Client: The site on bacterial NusG, a transcription termination/antitermination protein, mixes aromatic and aliphatic side chains with charges of both signs. How does a binder cover the greasy parts while accommodating the charged ones? I have a 70-residue minibinder to start from.

Target: MAKRWYVVHTNTGFEDRVKSYIEDRAKMEGVEDLVVEVLVPTETIVEPVKGGKKKTSVRKFFPGYILIKMELNDNSWHFIRNIPKVIGFVGGKLKDGRIDPDSVPDIAEPEVLKIKQQIEEGTLKPKPKVSFDRGETVKVIEGPFANFSGVIEEVRPDKAKVQVLVTIFGRTTPIELDFNQVEKI

Starting design: SEAKRRRLERVLREPTAQERRGLRRRREELRRAEEAGDEEEARRARNRIDNFLRLGKIFKRTRARGIANQ

In silico complex, binder last:
């Protein structure tokens, strides 16, 4: 059976504990080759507190739900269901007292990769506020002019755009780029 | 069966109470950021709403497949 991503329902508030239990017990219970990864979908938020300070916190997207990449069979299904505070898999039906693996819906790998990217984009590593000024030298890092260098001619901070003079084949060509497409040298 | 079809339609059409609360909370966060004039926080709040809706569609689809397989 291929390893697939399944949705598992847990008691609300126990998602991280369930993740730890699974990761800690898989080897001892002989299913480490079947259980690849446990993902708790979260986001990071910034909240004001007294005194004008801000704090960060982590919030679950869907309390009581985790994702598990695993090969699903009778052994691995029982392993997960016997983890404390696990309610069960989303979906699935029993046939002769055993789980029918094909009855348990999975999430396609590309969709889980998007979830992981959203979690990473929600981290609190803010992009540095980069101030660009006319006359500064920049390197283009994205687009058809990647790896070319140029000089900033105009900055539009309200639109997050810069006009960069790039020399191509001995000719200076103005191109418009986003702040994210350039890097100061 | 007809009962299965009706359940599938409900799952796809109707948000759960948890989904409703989650979206309401995130929309309130956006409203507060806009009232405060905090453009950076407003952008982050809009992104959180978009991500929540996208993830919600994935989970809703998964629940619907679970019903269809039973």
């Amino acid at each position: 059976m291929a390893k697939r991503w399944y949705v598992v329902h847990t008691n609300t508030g126990f998602e991280d504990r369930v993740k730890s239990y699974i990761e800690d017990r898989a080897k001892m219970e002989g299913v480490e080759d079947l259980v690849v990864e446990v993902l708790v979908p979260t986001e990071t938020i910034v909240e004001p507190v007294k005194g004008g300070k801000k704090k960060t916190s982590v919030r679950k997207f869907f309390p009581g739900y985790i994702l598990i990449k695993m090969e699903l069979n009778d052994n691995s299904w029982h392993f997960i269901r016997n983890i404390p505070k696990v309610i069960g898999f989303v979906g699935g039906k029993l046939k002769d007292g055993r789980i029918d693996p094909d009855s348990v819906p999975d999430i396609a790998e590309p969709e889980v990769l998007k979830i992981k990217q959203q979690i990473e984009e929600g981290t609190l590593k803010p992009k540095p506020k980069v101030s660009f000024d006319r006359g500064e030298t920049v390197k283009v890092i994205e687009g058809p002019f990647a790896n070319f260098s140029g000089v900033i001619e105009e900055v539009r901070p309200d639109k997050a755009k810069v006009q960069v003079l790039v020399t191509i084949f001995g000719r200076t060509t103005p191109i418009e780029l986003d702040f994210n497409q350039v890097e100061k040298i | 069966s007809e009962a299965k079809r009706r359940r599938l339609e409900r799952v796809l059409r109707e948000p759960t109470a948890q989904e409703r609360r989650g979206l309401r909370r995130r929309r309130e966060e956006l409203r507060r950021a806009e009232e405060a004039g905090d453009e950076e926080e407003a952008r982050r709040a809009r992104n959180r709403i978009d991500n929540f809706l996208r993830l919600g569609k994935i989970f809703k689809r998964t629940r619907a497949r679970g019903i269809a397989n039973q």

Consultant: Its second helix lies across the hydrophobic surface, while its first makes mostly polar contacts. Every structure and binding effect discussed here is computed rather than measured. Each design is compared with the template, meaning the best design so far.

Client: Summarise the binding consequence of Phe52 to His.

Consultant: Reduced binding is predicted. In the binder's second helix, Phe52 rests against the target's Phe61 and Phe62, whereas histidine only grazes Phe61. The pose shifts, and binder Ile58 loses target Ile115. A smaller, more polar ring probably suits this aromatic patch less well, so phenylalanine stays.

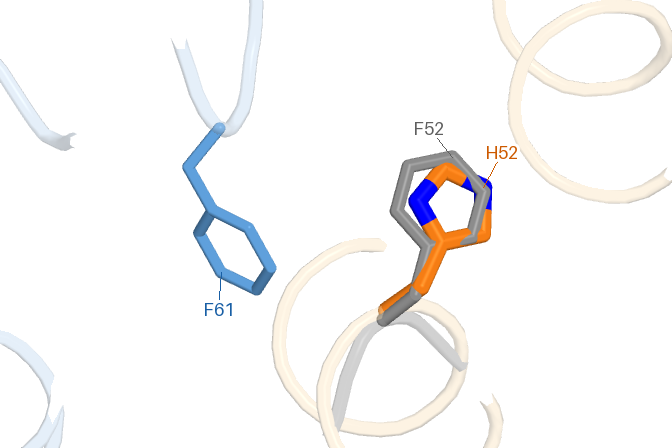
Phe52 to His beside target Phe61, with the old side chain gray, the new one orange and the target residue blue. The close-ups each come from a single predicted structure, whose polar contacts are dashed; only those that persist from model to model count as bonds in the text.

Client: After Arg63 to Tyr together with Arg65 to Glu, does binding go down?

Consultant: Yes, it is predicted to go down. On the second helix, Tyr63 makes fuller contact with target Val90 than arginine does. Glu65 still meets target Pro105 but loses the salt bridge and backbone hydrogen bond to target Asp106, and binder Ile58 leaves target Ile115. Placing an acid near an acid may be the cost, though the replacements cannot be judged separately. Neither is kept.

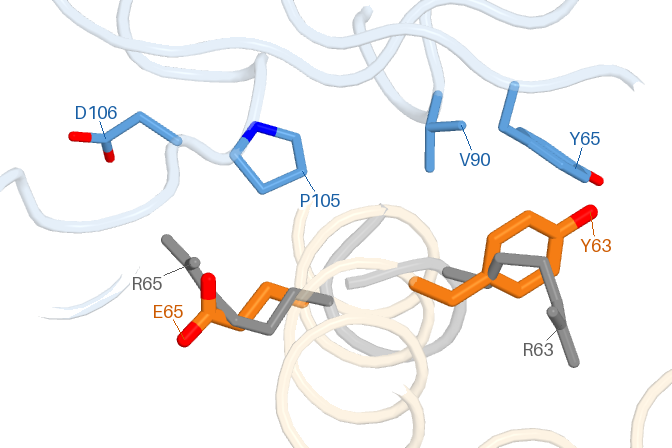
Arg63 to Tyr and Arg65 to Glu, with target Tyr65, Val90, Pro105 and Asp106.

Client: After Thr62 to Val, does the binder hold the target more or less avidly?

Consultant: More avidly, the prediction suggests. Threonine at this second-helix position touches the target's Val7 and Pro105, and valine adds Val90 and Ile107. Exchanging a hydroxyl for a methyl preserves the branched shape and probably suits these nonpolar neighbours better. This design becomes the template.

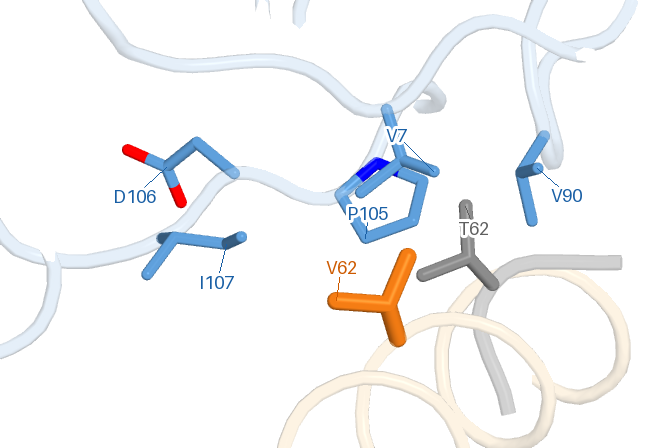
Thr62 to Val among target Val7, Val90, Pro105 and Ile107.

Client: Say whether Val62 to Ile raises binding.

Consultant: It doesn't; predicted binding is flat. Isoleucine keeps the same target neighbours and also reaches Asp106. There seems to be room for the extra carbon but little reward for it, so the template retains valine.

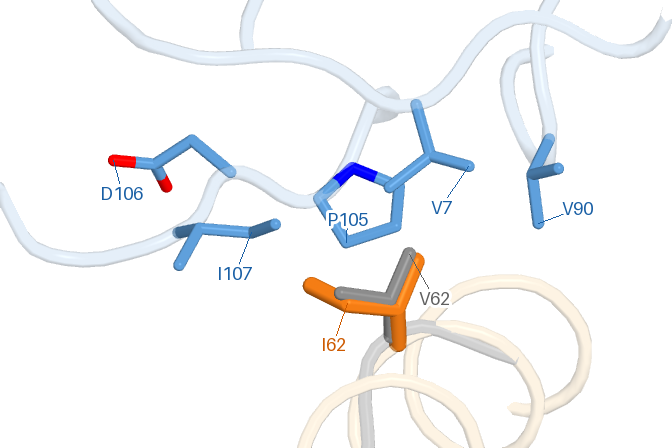
Val62 to Ile among target Val7, Val90, Pro105, Asp106 and Ile107.

Client: What is the consequence of Gln18 to Phe?

Consultant: Reduced binding, as modelled. From the first helix, glutamine hydrogen-bonds to the backbone of target Pro63. Phenylalanine lies against the target's Phe62 and Pro63 but cannot form that bond, and the added nonpolar contact apparently fails to compensate. Gln18 stays.

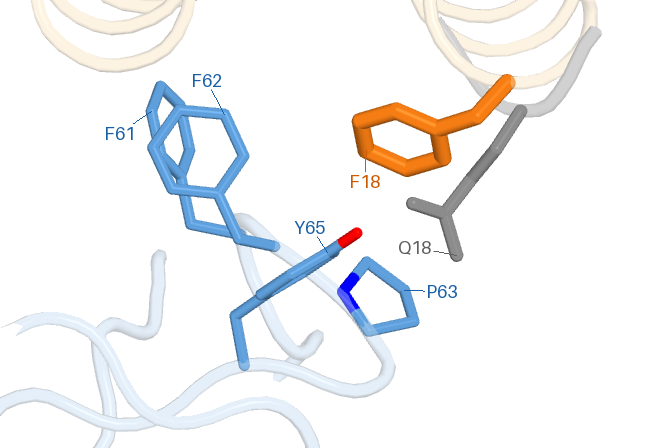
Gln18 to Phe near target Phe61, Phe62, Pro63 and Tyr65.

Client: Does binding fall after Asn51 to Ile?

Consultant: No, it is predicted to rise instead. Asparagine in the second helix sits against the target's Phe61 and Gln118, and isoleucine extends to Ile119 too. Nearby, binder Asn47 and Asp50 gain hydrogen bonds to target Gln118, and binder Arg48 forms a salt bridge with target Glu43, although binder Val62 loses target Ile107. A branched, less polar side chain may seat this stretch of helix better. Ile51 joins Val62 in the template.

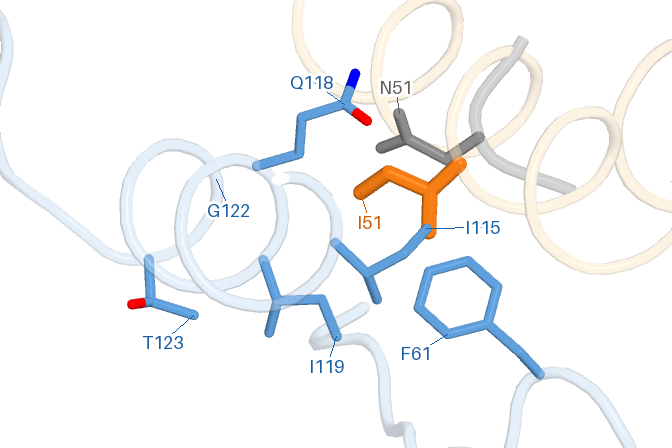
Asn51 to Ile with target Phe61, Ile115, Gln118 and Ile119.

Client: With Lys4 to Arg, is binding more or less avid?

Consultant: Apparently neither; computed binding looks unchanged. Near the start of the first helix, neither side chain holds a lasting target contact in this comparison, and the charge is the same. The template keeps lysine.

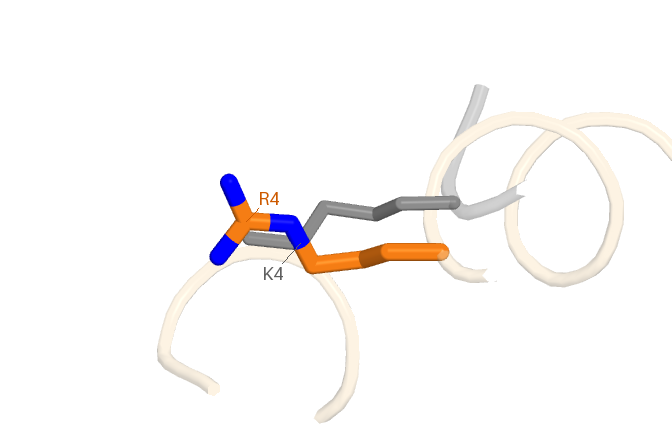
Lys4 to Arg, with no target residue near enough to be drawn.

Client: Say whether Arg25 to Gln strengthens binding.

Consultant: It doesn't; the prediction is flat. Arg25 on the first helix lies near target Arg59, and glutamine removes that pairing of like charges while only brushing the residue. Any relief appears too small to matter, and the replacement is not carried forward.

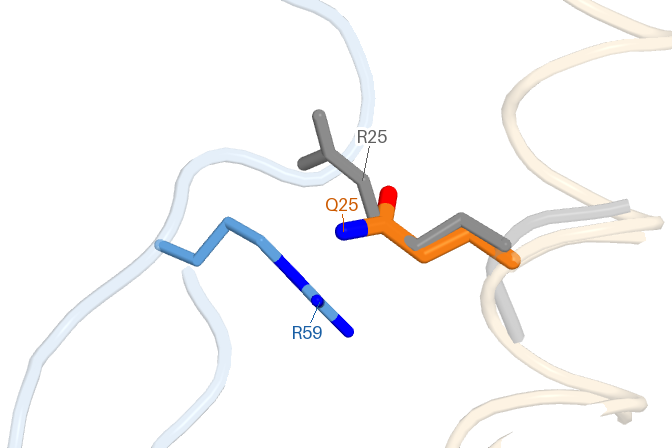
Arg25 to Gln beside target Arg59.

Client: Summarise the effect of Ile51 to Leu combined with Phe59 to Trp.

Consultant: Weaker binding is expected. Leu51 keeps isoleucine's target partners and adds Ile115. Further along the second helix, Phe59 fits among the target's Val7, Phe62, Tyr65 and Leu67, and tryptophan trades Leu67 for Val90. Other contacts come and go, with binder Leu55 losing target Pro41. The larger ring or the altered branching may disturb the fit, but neither can be singled out. The template is unchanged.

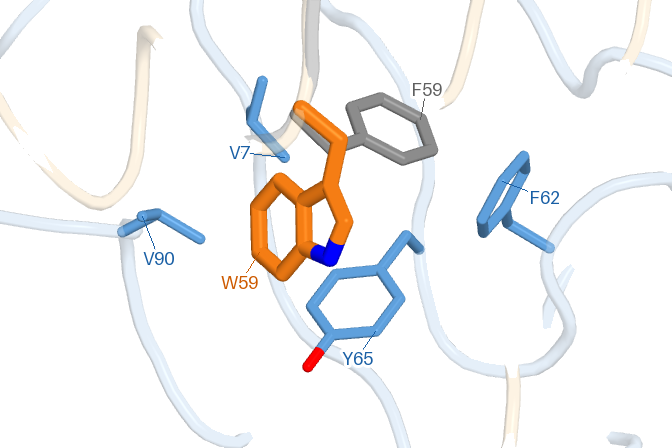
Phe59 to Trp among target Val7, Phe62, Tyr65 and Val90.

Client: After Phe52 to Met with Asn69 to Glu, does binding go down?

Consultant: Yes, modelled binding goes down. Methionine still reaches the target's Phe61 and Phe62, though without an aromatic face. At the end of the second helix, Asn69 touches target Ser103 and hydrogen-bonds to its backbone; Glu69 instead makes a backbone hydrogen bond with target Lys93. Losing either the ring or the Ser103 bond could be responsible, and both replacements are dropped.

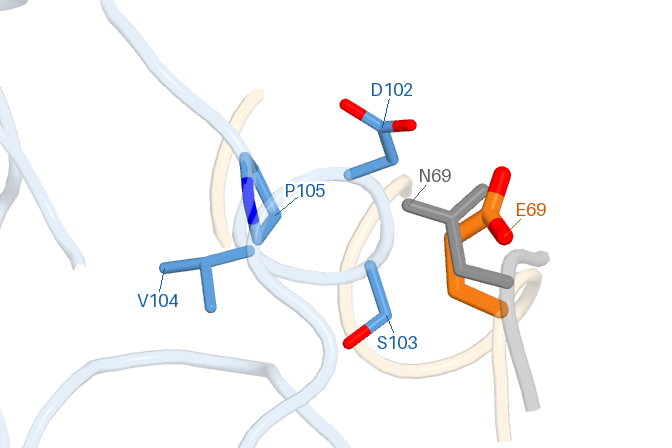
Asn69 to Glu near target Asp102, Ser103, Val104 and Pro105.

Client: With Val11 to Lys and Pro15 to Phe, is the target bound more or less avidly?

Consultant: More avidly, by the prediction. Neither original first-helix residue has a steady partner. Phe15 now lies against the target's Phe62 and Tyr65, while Lys11 just skims target Ile87. Binder Arg63 also gains a hydrogen bond to target Tyr65 and contact with target Val90, while binder Gln18 loses target Phe62. The new aromatic contact is a plausible cause, and removing proline may help the helix, but the gain belongs to the pair. Both enter the template.

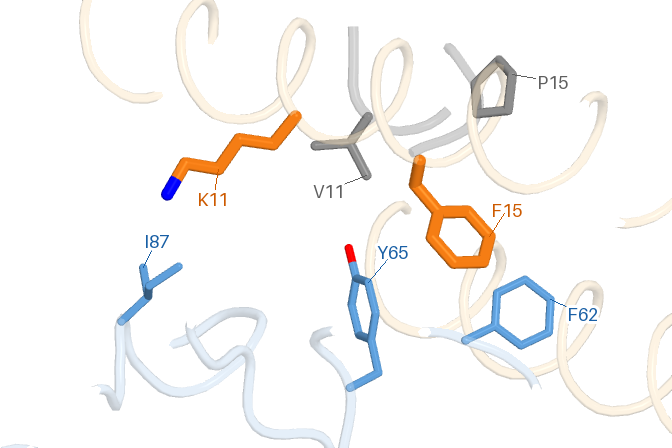
Val11 to Lys and Pro15 to Phe, with target Phe62, Tyr65 and Ile87.

Client: Say whether Lys4 to Ser raises binding.

Consultant: It doesn't; computed binding stays flat. In the current template, Lys4 hydrogen-bonds to the backbone of target Gly92, and serine has no stable contact. That bond, made by a flexible side chain, seems to contribute little. Lysine remains.

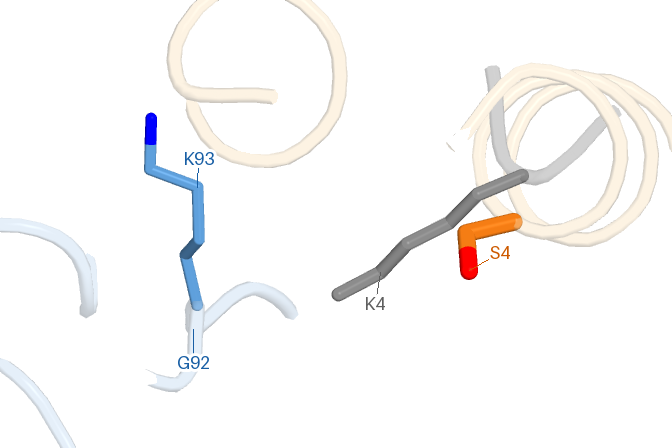
Lys4 to Ser near target Gly92 and Lys93.

Client: What does Arg48 to Gly do to binding?

Consultant: It leaves predicted binding unaltered. This second-helix arginine forms a salt bridge with target Glu43 but also sits near the positive target Arg59. Glycine gives up both, with only glancing contact to the target's Glu43 and Phe61. The lost attraction and lost repulsion may roughly cancel. The template keeps Arg48.

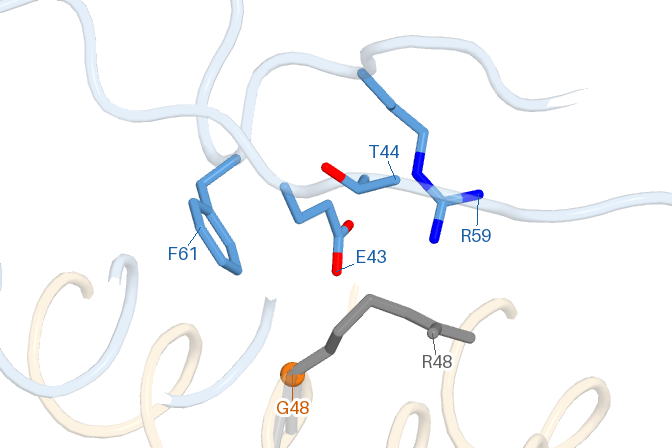
Arg48 to Gly with target Glu43, Thr44, Arg59 and Phe61.

Client: Does binding drop after Arg54 to His?

Consultant: No, it is predicted to stay level. From the second helix, both side chains lean on the target's Lys114 and Ile115 and hydrogen-bond to its Gln118. Histidine seems able to do the same job without a full positive charge, but offers no advantage, so arginine stays.

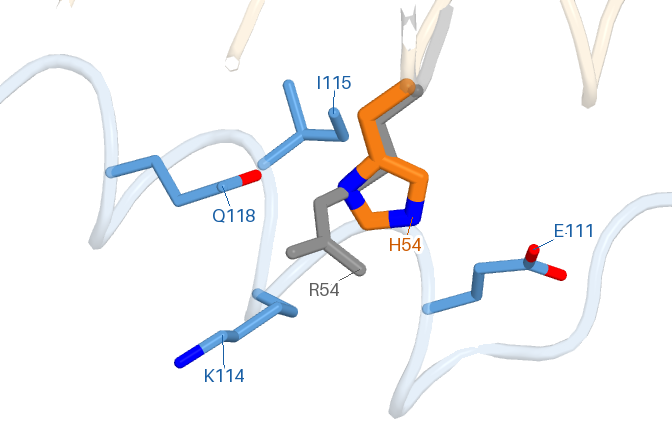
Arg54 to His beside target Glu111, Lys114, Ile115 and Gln118.

Client: After Ile51 to Thr, is binding more or less avid?

Consultant: Apparently neither; modelled binding looks unchanged. Threonine keeps the target's Phe61 and Gln118 but loses Ile119. That suggests the earlier gain over asparagine does not depend on reaching Ile119 or on being wholly nonpolar. Threonine and isoleucine both branch at the beta carbon, and that shape may matter more. Ile51 is retained.

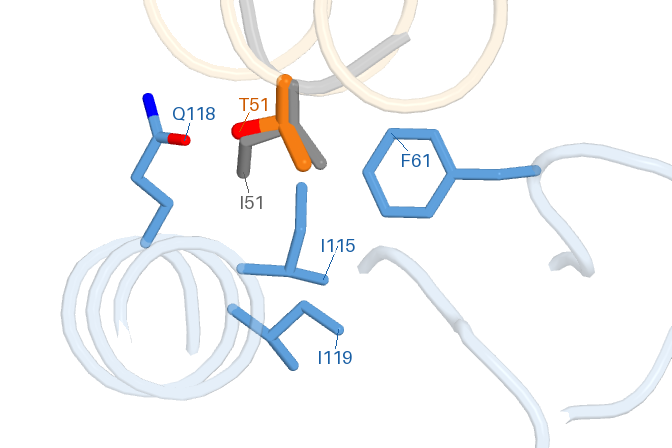
Ile51 to Thr with target Phe61, Ile115, Gln118 and Ile119.

Client: Say whether Arg44 to Val improves binding.

Consultant: It doesn't; expected binding is flat. Early in the second helix, Arg44 touches target Leu124 and lies near the like charge of target Lys54. Valine makes no persistent contact, so a helpful interaction and an unhelpful one may disappear together. The template stands.

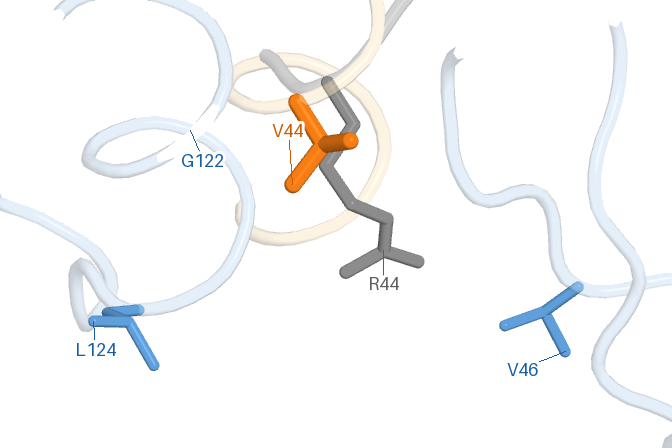
Arg44 to Val near target Val46, Gly122 and Leu124.

Client: Summarise the consequence of Glu41 to Ala.

Consultant: Unaltered binding is predicted. Glutamate, near the beginning of the second helix, scarcely reaches target Val46, and alanine has no steady partner. There is probably little to lose at this fringe position, and the replacement is not adopted.

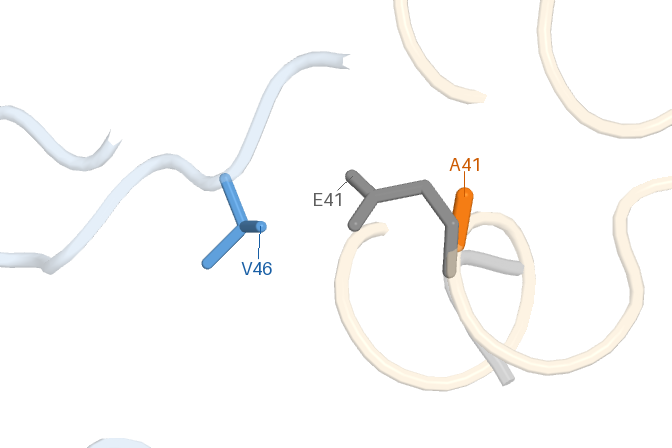
Glu41 to Ala beside target Val46.

Client: Which design is best overall?

Consultant: The one carrying Val11 to Lys, Pro15 to Phe, Asn51 to Ile and Thr62 to Val. It is predicted to be far better than the starting design, and its interface is modelled with confidence.

Final design: SEAKRRRLERKLREFTAQERRGLRRRREELRRAEEAGDEEEARRARNRIDIFLRLGKIFKRVRARGIANQ

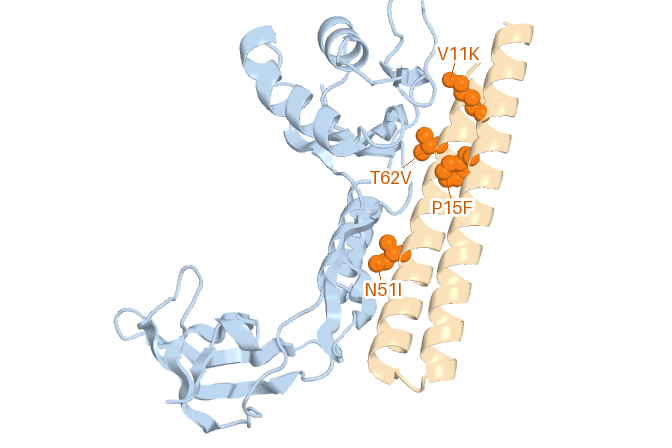
The whole final complex, with the target pale blue, the binder pale orange and the side chains that differ from the start as orange spheres.

Client: What does this target want from a binder?

Consultant: The predictions favor a closely fitted hydrophobic face on the second helix. Binder Ile51, Phe52 and Leu55 cover the region around the target's Phe61 and Phe62, while binder Ile58, Phe59 and Val62 continue toward the target's Val7, Pro105 and Ile107. Position 51 does well with beta-branched isoleucine or threonine, position 52 with phenylalanine, and position 62 with nonpolar valine or isoleucine. On the first helix, they favor Phe15 beside the target's aromatic rings, at least in company with Lys11, and Gln18 for its hydrogen bond to the target backbone.

They disfavor histidine at binder position 52 and phenylalanine at 18. The pairs Tyr63 with Glu65, Leu51 with Trp59, and Met52 with Glu69 are also best avoided, though the blame within each is unresolved. The replacements at the binder's charged positions 4, 25, 41, 44, 48 and 54 make little difference, so the predictions favor refining the nonpolar fit while preserving the hydrogen bond from position 18.